Biochemist: The target is a DUF6088 family protein from Pseudomonas, possibly one domain: MKTLPQTILEQSRQLPEGGMLAARDFLHLGSRAAVDQAFSRLAKAGLLIRVLRGLYVAPVTSRFGTRAPAVEKVVQALAQKTQDVITDSGARAANGLG

The starting antibody Fv, numbered sequentially along each chain, is: VH: QVQLVQSGAEVKKPGASVKVSCKASGYTFTIYDISWVRQAPGQGLEWMGVIDPGGYTDYAQKLQGRVTMTTDTSTSTAYMELRSLRSDDTAVYYCARTILARFIVWGQGTTVTVSS VL: DIQMTQSPSSLSASVGDRVTITCRASEDIFVALSWYQQKPGKAPKLLIYAISVRETGVPSRFSGSGSGTDFTLTISSLQPEDFATYYCQQDSTYETFGQGTKLEIK

In silico complex, binder last:
């Protein structure tokens, strides 16, 4: 049985450099408070890096050690994540407005 | 049109409470977070807190214990209540729709004046 | 708390000038930096997020740059409608705004 932090970490390892984990995407696994705490503990342990409220990236591990993802990759991923949310909202808003 | 329309100006005495409403229209209310930001006269912007569609709140540390943010999804309306008002709470209060911490749609602002 | 310090507090410039506004965070905020424009009596308007990404509809004369703790907003050719106050904002830990930079056009 996987714990909430184990599930978050496993999903983080499937993402490309700069790929985002959103805390709100894990609410099927726990309360908002429990999910937020799990992400916070992983970030404090250095296993995730906080980008902004509720949004995290995994560090990059290489032969030179552990580092933050390249800023450009994080910016690209953040822009894509934002566009995905806007596109979904835009489709719903267009339908609701007629 | 996507709009956030706020309630009208308020004049309050110290110690009172104020509740500002923020009605969303033209958009699906349940997708976005609503943030509240205030601006004292001649001052910059101060973040007050955020409420998500599920009712989870996170408040600025300075305001913990004095602020309550709520939503009513049936009316697409967010509310911000500030209690135990002081003269330095005089400000314009904005609601803003946020996507990933970006404040993309703002209400027109509600002036709250606290005078003794 | 992360403090955001803008410089300068105000400036005057002519139409066509290139202006720069800087913003310094008290600690590393990675990519969580946005810029807002506010005209008198109006709500702020998002210009740039994630350091350098222009919001839809924002003219290309606005650009953002920087990293870590030091960030810059540049207006490459100032227009009359750019008279406003500009704020930087971080969202790495809570949300904190800079104190603002008032841009007056001669």
């Amino acid at each position: 049985m996987k714990t909430l932090p184990q599930t978050i970490l496993e999903q983080s390892r499937q993402l490309p450099e700069g790929g985002m984990l959103a805390a709100r995407d894990f609410l099927h696994l726990g309360s908002r408070a429990a999910v937020d705490q799990a992400f916070s503990r992983l970030a404090k342990a250095g296993l995730l890096i906080r980008v902004l409220r509720g949004l995290y990236v995994a560090p990059v591990t290489s032969r030179f050690g552990t580092r933050a993802p390249a800023v450009e990759k994080v910016v690209q991923a953040l822009a894509q994540k934002t566009q995905d949310v806007i596109t979904d909202s835009g489709a719903r808003a267009a339908n609701g407005l007629g | 049109q996507v709009q956030l329309v706020q309630s009208g100006a308020e004049v309050k005495k110290p110690g009172a409470s104020v509740k500002v409403s923020c009605k969303a229209s033209g958009y699906t209310f349940t997708i976005y977070d609503i943030s509240w930001v205030r601006q004292a006269p001649g001052q910059g912007l101060e973040w007050m807190g955020v409420i998500d569609p599920g009712g989870y709140t996170d408040y600025a540390q300075k305001l913990q214990g004095r602020v309550t943010m709520t939503t009513d999804t049936s009316t697409s309306t967010a509310y911000m209540e500030l209690r135990s008002l002081r003269s330095d709470d005089t400000a314009v209060y904005y609601c803003a729709r946020t996507i990933l911490a970006r404040f993309i749609v703002w209400g027109q602002g509600t002036t709250v004046t606290v005078s003794s | 708390d992360i403090q955001m310090t803008q410089s300068p507090s105000s400036l005057s410039a002519s139409v066509g000038d290139r202006v720069t506004i800087t913003c310094r965070a008290s600690e590393d905020i990675f990519v969580a930096l946005s810029w807002y424009q506010q005209k008198p009596g109006k709500a702020p308007k998002l210009l740039i997020y994630a350091i350098s990404v222009r919001e839809t509809g924002v003219p290309s004369r606005f650009s953002g740059s920087g990293s870590g703790t030091d960030f810059t907003l540049t207006i490459s050719s100032l227009q009359p409608e750019d008279f406003a106050t500009y704020y930087c904002q971080q969202d790495s830990t809570y949300e904190t705004f800079g104190q603002g930079t008032k841009l007056e056009i001669k």

How does it sit?

Structural biologist: Every structure and effect here comes from comparing computed models, not from measurement. I'll label binder residues VH or VL; the others are the target's. VH Asp52 pairs with Arg32, while VH Asp58 and VL Glu95 pair with Arg53. CDR-H3 lies against Lys81, Thr82 and Val85, and CDR-L1 covers a valine-rich patch.

Biochemist: What about VH A101S with VL Y94L? The alanine touches Leu52; the tyrosine grazes Arg53.

Structural biologist: Predicted binding is essentially unchanged. The serine still reaches Leu52, and VH Asp33 replaces VL Glu95 as a partner for Arg53, perhaps compensating.

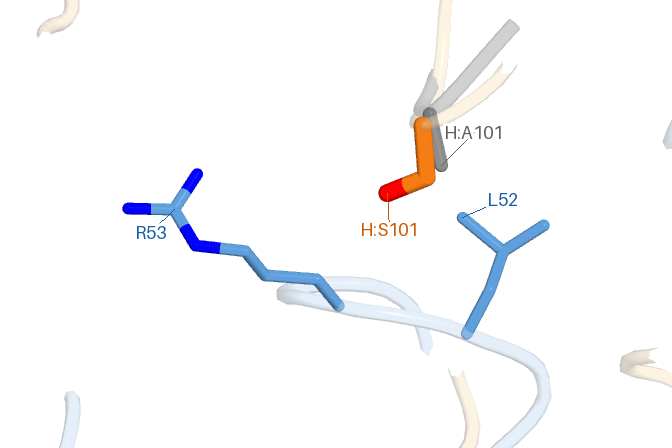
VH A101S near Leu52 and Arg53, with the old side chain gray, the new orange and target residues blue. These views use one predicted model apiece and draw its polar contacts as dashes; some don't hold up in repeat predictions, and the text doesn't count them.

Biochemist: VH D52K with VL D91R? The first aspartate pairs with Arg32; the second shares a backbone hydrogen bond with Arg53.

Structural biologist: Predicted affinity decreases sharply, and no reliable pose emerges. Positive charges facing arginines probably repel.

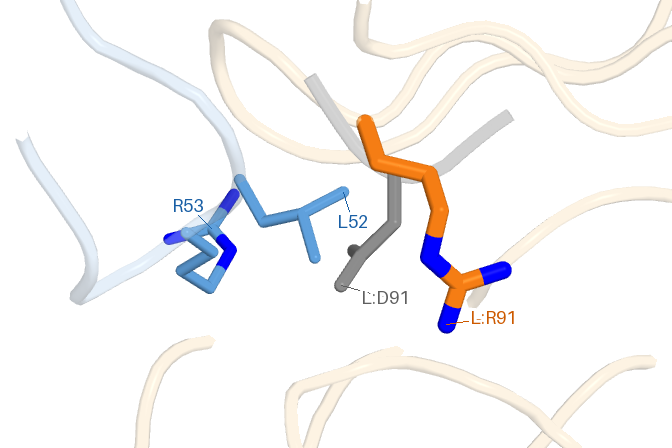
VL D91R near Leu52 and Arg53.

Biochemist: VH Y56K with VL A50Y? The tyrosine contacts Arg32 and hydrogen-bonds to Asp36; the alanine brushes Val75 and Leu78.

Structural biologist: That variant is predicted to bind far worse, with uncertain placement. Losing the ring beside Arg32 or crowding the helix could explain it.

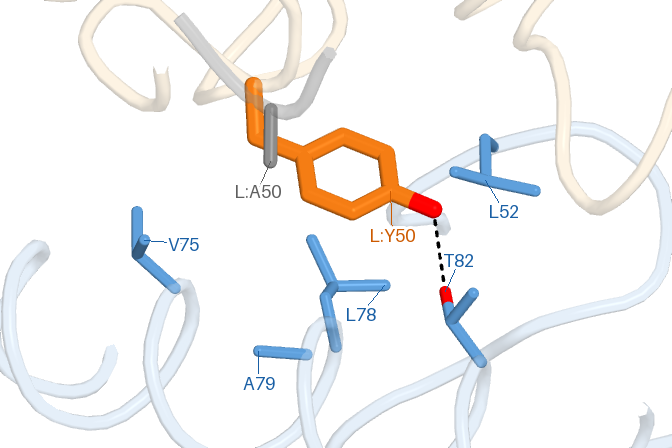
VL A50Y near Val75, Leu78 and Ala79.

Biochemist: VH R102Q with VL S92K? The arginine hydrogen-bonds to Thr82, the serine to Arg50 through backbone.

Structural biologist: This comes out ahead in the prediction and becomes the parent. The lysine keeps the backbone bond, while the glutamine only skims Leu78 and Thr82. The contacts don't explain the gain.

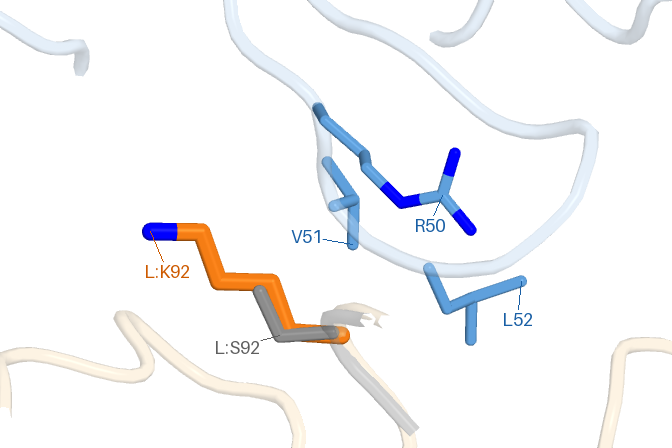
VL S92K near Arg50, Val51 and Leu52.

Biochemist: VH V50Y with VL F30I? The valine rests against Arg53; the phenylalanine spans Ile49, Val51, Ala68 and Val74.

Structural biologist: Predicted binding is reduced. The tyrosine hydrogen-bonds to Arg32, but VH Asp58 loses Arg53 and the isoleucine retains only Val51. That hydrophobic patch may need a broad ring.

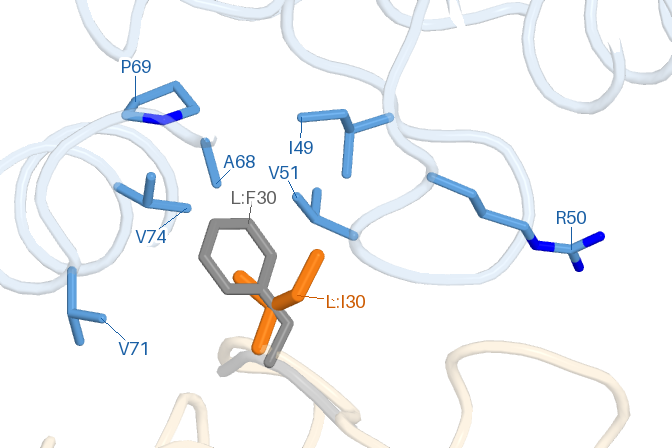
VL F30I near Ile49, Val51, Ala68 and Val74.

Biochemist: VH Y56L with VL V31P? The tyrosine lies against Arg32 and Ala33, the valine against Val74 and Val75.

Structural biologist: The pair is predicted to be strongly deleterious, leaving no dependable pose. Proline may distort CDR-L1, and both replacements of VH Tyr56 so far remove an aromatic face suited to arginine.

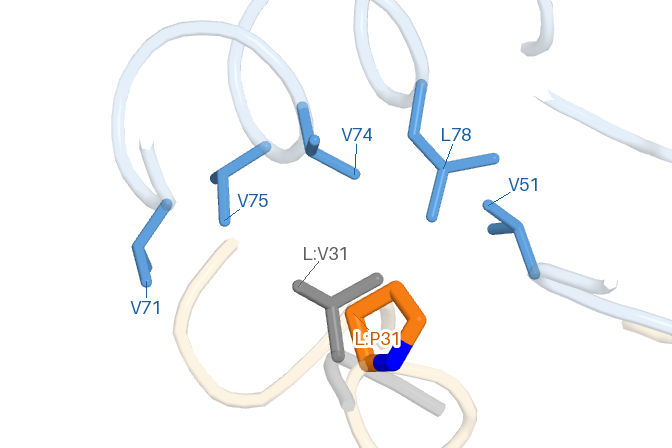
VL V31P near Val71, Val74 and Val75.

Biochemist: VH L100V with VL A50L? The leucine meets Leu78, Lys81 and Thr82; the alanine meets Leu78.

Structural biologist: It falls behind in the prediction. The new leucine adds Leu52 and Val75, but the shorter valine exchanges Lys81 and Thr82 for Leu55, possibly underfilling its site.

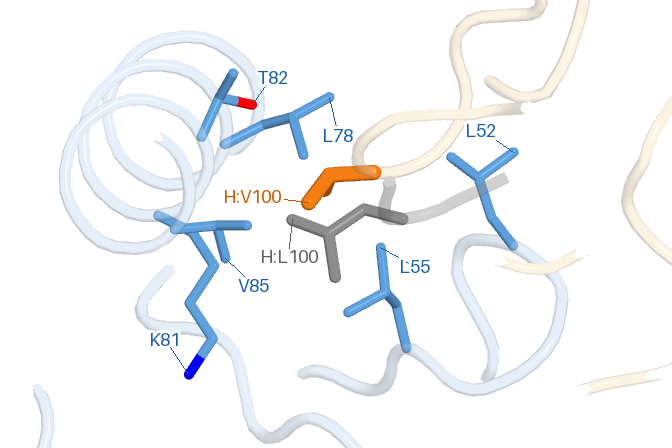
VH L100V near Leu55, Leu78, Lys81 and Thr82.

Biochemist: VH G26N with VH D52F? The glycine has no stable contact; the aspartate pairs with Arg32.

Structural biologist: These are predicted to be neutral. The asparagine stays uninvolved and the phenylalanine lies against Arg32, so ring packing may substitute for the salt bridge.

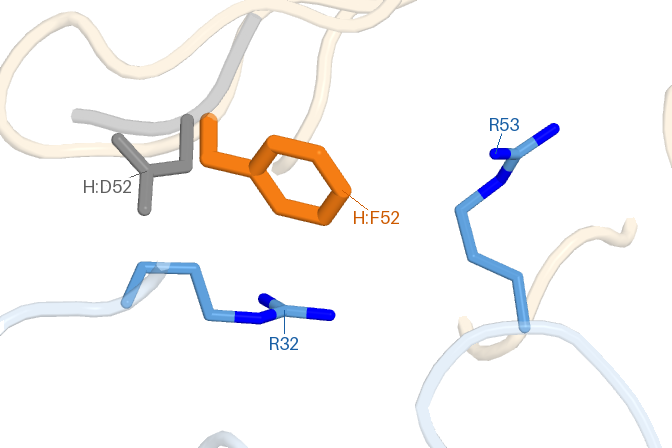
VH D52F near Arg32 and Arg53.

Biochemist: VH L100Q with VL F30L? That leucine contacts Leu78, Lys81 and Thr82, and the ring covers the patch around Val51.

Structural biologist: Predicted affinity decreases greatly. The glutamine touches Leu55 and Thr82, the new leucine only Val51. Both sites probably lose hydrophobic coverage.

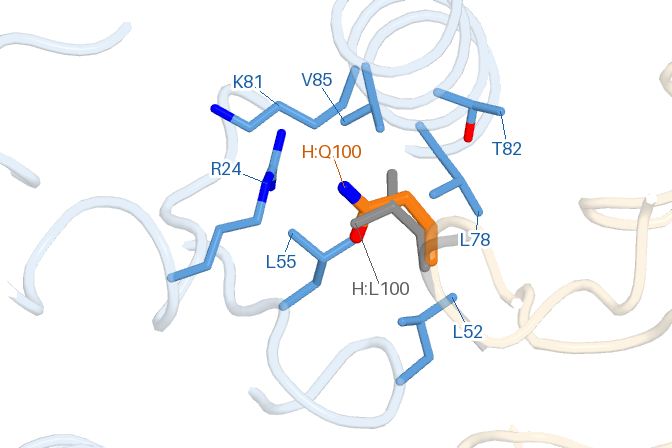
VH L100Q near Leu55, Leu78, Lys81 and Thr82.

Biochemist: VH G26P with VH Y32F? The glycine makes no lasting contact; the tyrosine rests on Ser89.

Structural biologist: Predicted binding is about unchanged. The proline makes none either, and the phenylalanine keeps Ser89, suggesting the hydroxyl is dispensable.

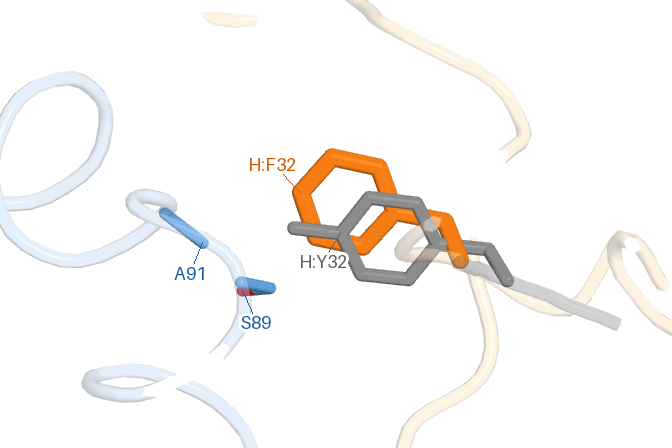
VH Y32F near Ser89 and Ala91.

Biochemist: VH D33G with VL A50R? The aspartate grazes Arg24 and Arg32; the alanine contacts Leu78.

Structural biologist: This is predicted to bind much worse, without a trustworthy pose. It removes an acid near arginines and puts a bulky charge against hydrophobic surface; either could hurt.

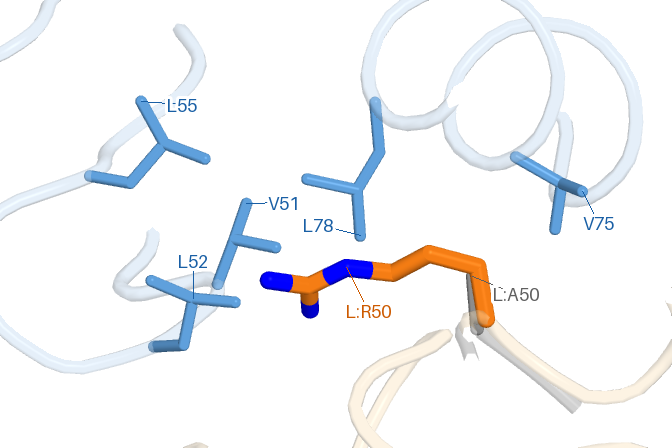
VL A50R, laid onto the earlier design's pose, near Leu52, Val75 and Leu78.

Biochemist: VL A32F with VL K92N? The alanine brushes Val51; the lysine has the backbone bond to Arg50.

Structural biologist: The variant comes out far behind in the prediction, its position unresolved. The ring may not fit, though the asparagine could contribute.

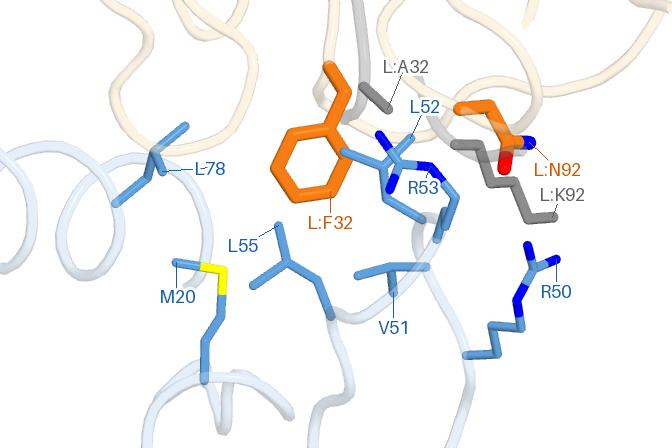
VL K92N and VL A32F near Arg50, Val51 and Leu52.

Biochemist: VH T28I with VL E95Q? The threonine lacks a consistent contact; the glutamate pairs with Arg53.

Structural biologist: Predicted affinity holds about level. The isoleucine reaches Ala93 and the glutamine lets go of Arg53, which gains VH Asp33. These acids seem able to cover for each other.

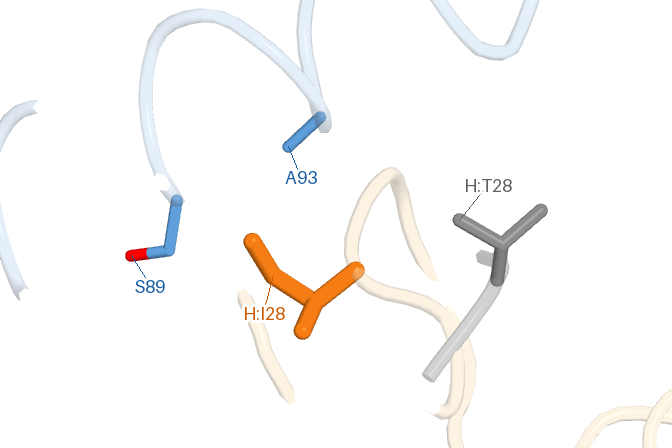
VH T28I near Ser89 and Ala93, with the old binder laid onto the new pose.

Biochemist: VH L100F with VL S52L? The leucine sits against Leu78, Lys81 and Thr82; the serine skims Val75.

Structural biologist: Predicted binding is improved, making this the parent. The phenylalanine keeps those partners and adds Arg24, Leu52, Leu55 and Val85, while the new leucine settles against Val75. Fuller hydrophobic packing probably helps, though the two contributions can't be separated.

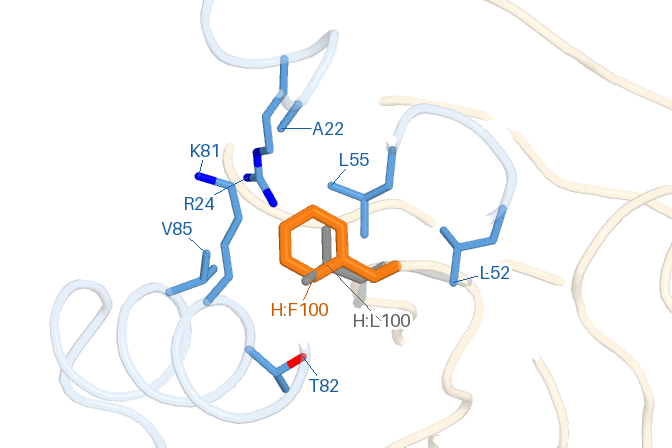
VH L100F near Arg24, Leu52, Leu55, Lys81, Thr82 and Val85.

Biochemist: VL V53G with VL Y94W? The valine touches Ala79; the tyrosine grazes Arg53.

Structural biologist: Together they are predicted to be deleterious. Tryptophan adds no firm contact, and both the glycine and VL Tyr49 lose Ala79, probably loosening the hold on that helix.

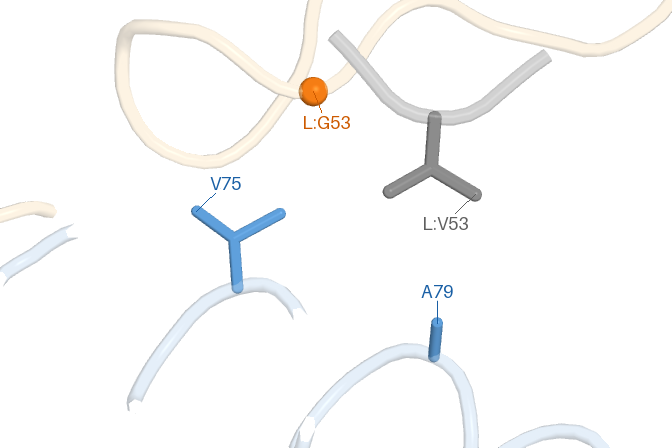
VL V53G near Val75 and Ala79.

Biochemist: VH I31L with VH Q102L? The isoleucine touches Ser89 and bonds to Arg24 through backbone; the glutamine now hydrogen-bonds to Thr82.

Structural biologist: Predicted affinity decreases steeply. The Arg24 bond survives, but the Ser89 packing and Thr82 bond go, and VH Phe100 loses Leu78. Shape at the first site or polarity at the second may matter.

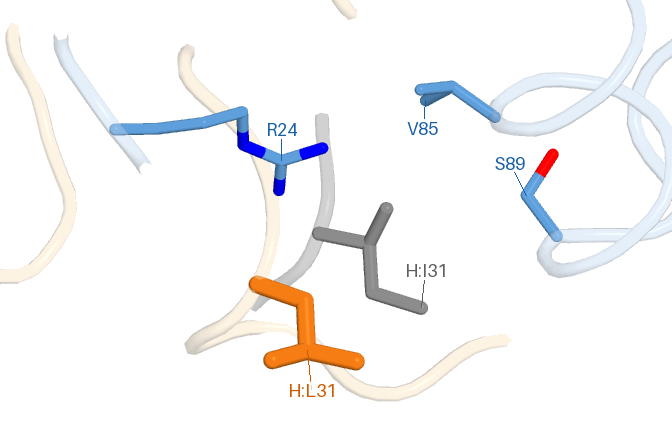
VH I31L near Arg24, Val85 and Ser89.

Biochemist: VH Y32F with VH F103M? The tyrosine now hydrogen-bonds to Ser89 as well as touching it; the phenylalanine has no regular target contact.

Structural biologist: This is predicted to bind better and becomes the parent. The new ring meets Val85, Ile86 and Ser89, plausibly suiting that largely nonpolar surface. However, VH Y32F appeared in a neutral variant earlier, so the changed parent or the methionine, which makes no steady contact, may matter.

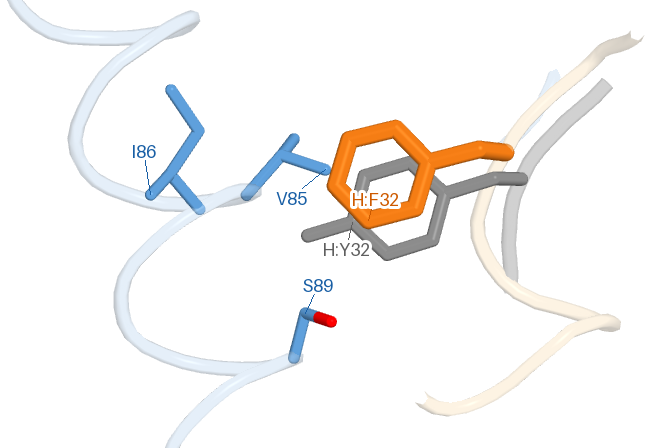
VH Y32F near Val85, Ile86 and Ser89.

Biochemist: VL I51T with VL Y94V? The isoleucine brushes Val71, the tyrosine Arg53.

Structural biologist: Predicted binding is reduced. The valine still grazes Arg53, but the threonine loses Val71 and VL Val31 loses Val74, so CDR-L1 may be less well supported.

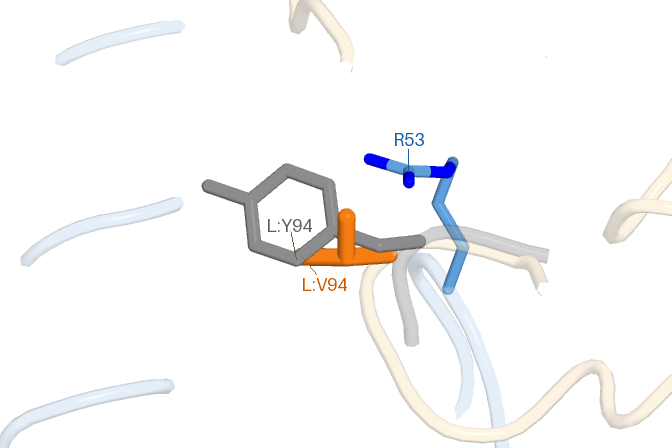
VL Y94V near Arg53.

Biochemist: Which design is best overall?

Structural biologist: The current parent, carrying VH Y32F, L100F, R102Q and F103M with VL S52L and S92K. It is predicted to bind far better than the start, with a confidently modelled interface: VH: QVQLVQSGAEVKKPGASVKVSCKASGYTFTIFDISWVRQAPGQGLEWMGVIDPGGYTDYAQKLQGRVTMTTDTSTSTAYMELRSLRSDDTAVYYCARTIFAQMIVWGQGTTVTVSS VL: DIQMTQSPSSLSASVGDRVTITCRASEDIFVALSWYQQKPGKAPKLLIYAILVRETGVPSRFSGSGSGTDFTLTISSLQPEDFATYYCQQDKTYETFGQGTKLEIK

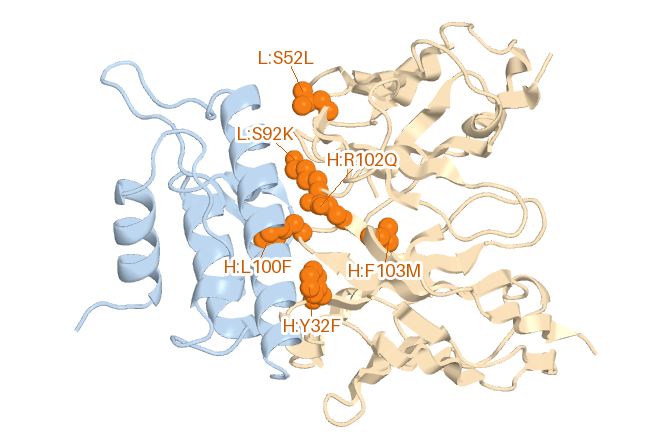
The final complex, with the target pale blue, the binder pale orange and side chains differing from the start as orange spheres.

Biochemist: What does this target want from a binder?

Structural biologist: The predictions favor broad hydrophobic coverage: VH Phe100 among Leu55, Leu78 and Val85, VH Phe32 near Ile86, and VL Phe30 over Val51 and Val74. Aliphatic side chains at VL 31, 50, 52 and 53 line the helix from Val74 to Ala79, with alanine preferred at VL 50. They also favor keeping VH Ile31 by Ser89, a hydrogen-bonding partner for Thr82 at VH 102, and the backbone bond from VL 92 to Arg50. Arg32 suits acids or rings at VH 52 and tyrosine at VH 56, while Arg53 suits nearby acids such as VH Asp58.

They disfavor positive charges at VH 52 or VL 91, smaller or polar residues at VH 100, losing the rings at VL 30 or VH 56, and bulk at VL 32 or VL 50. Since every mutation came paired, these preferences remain inferences.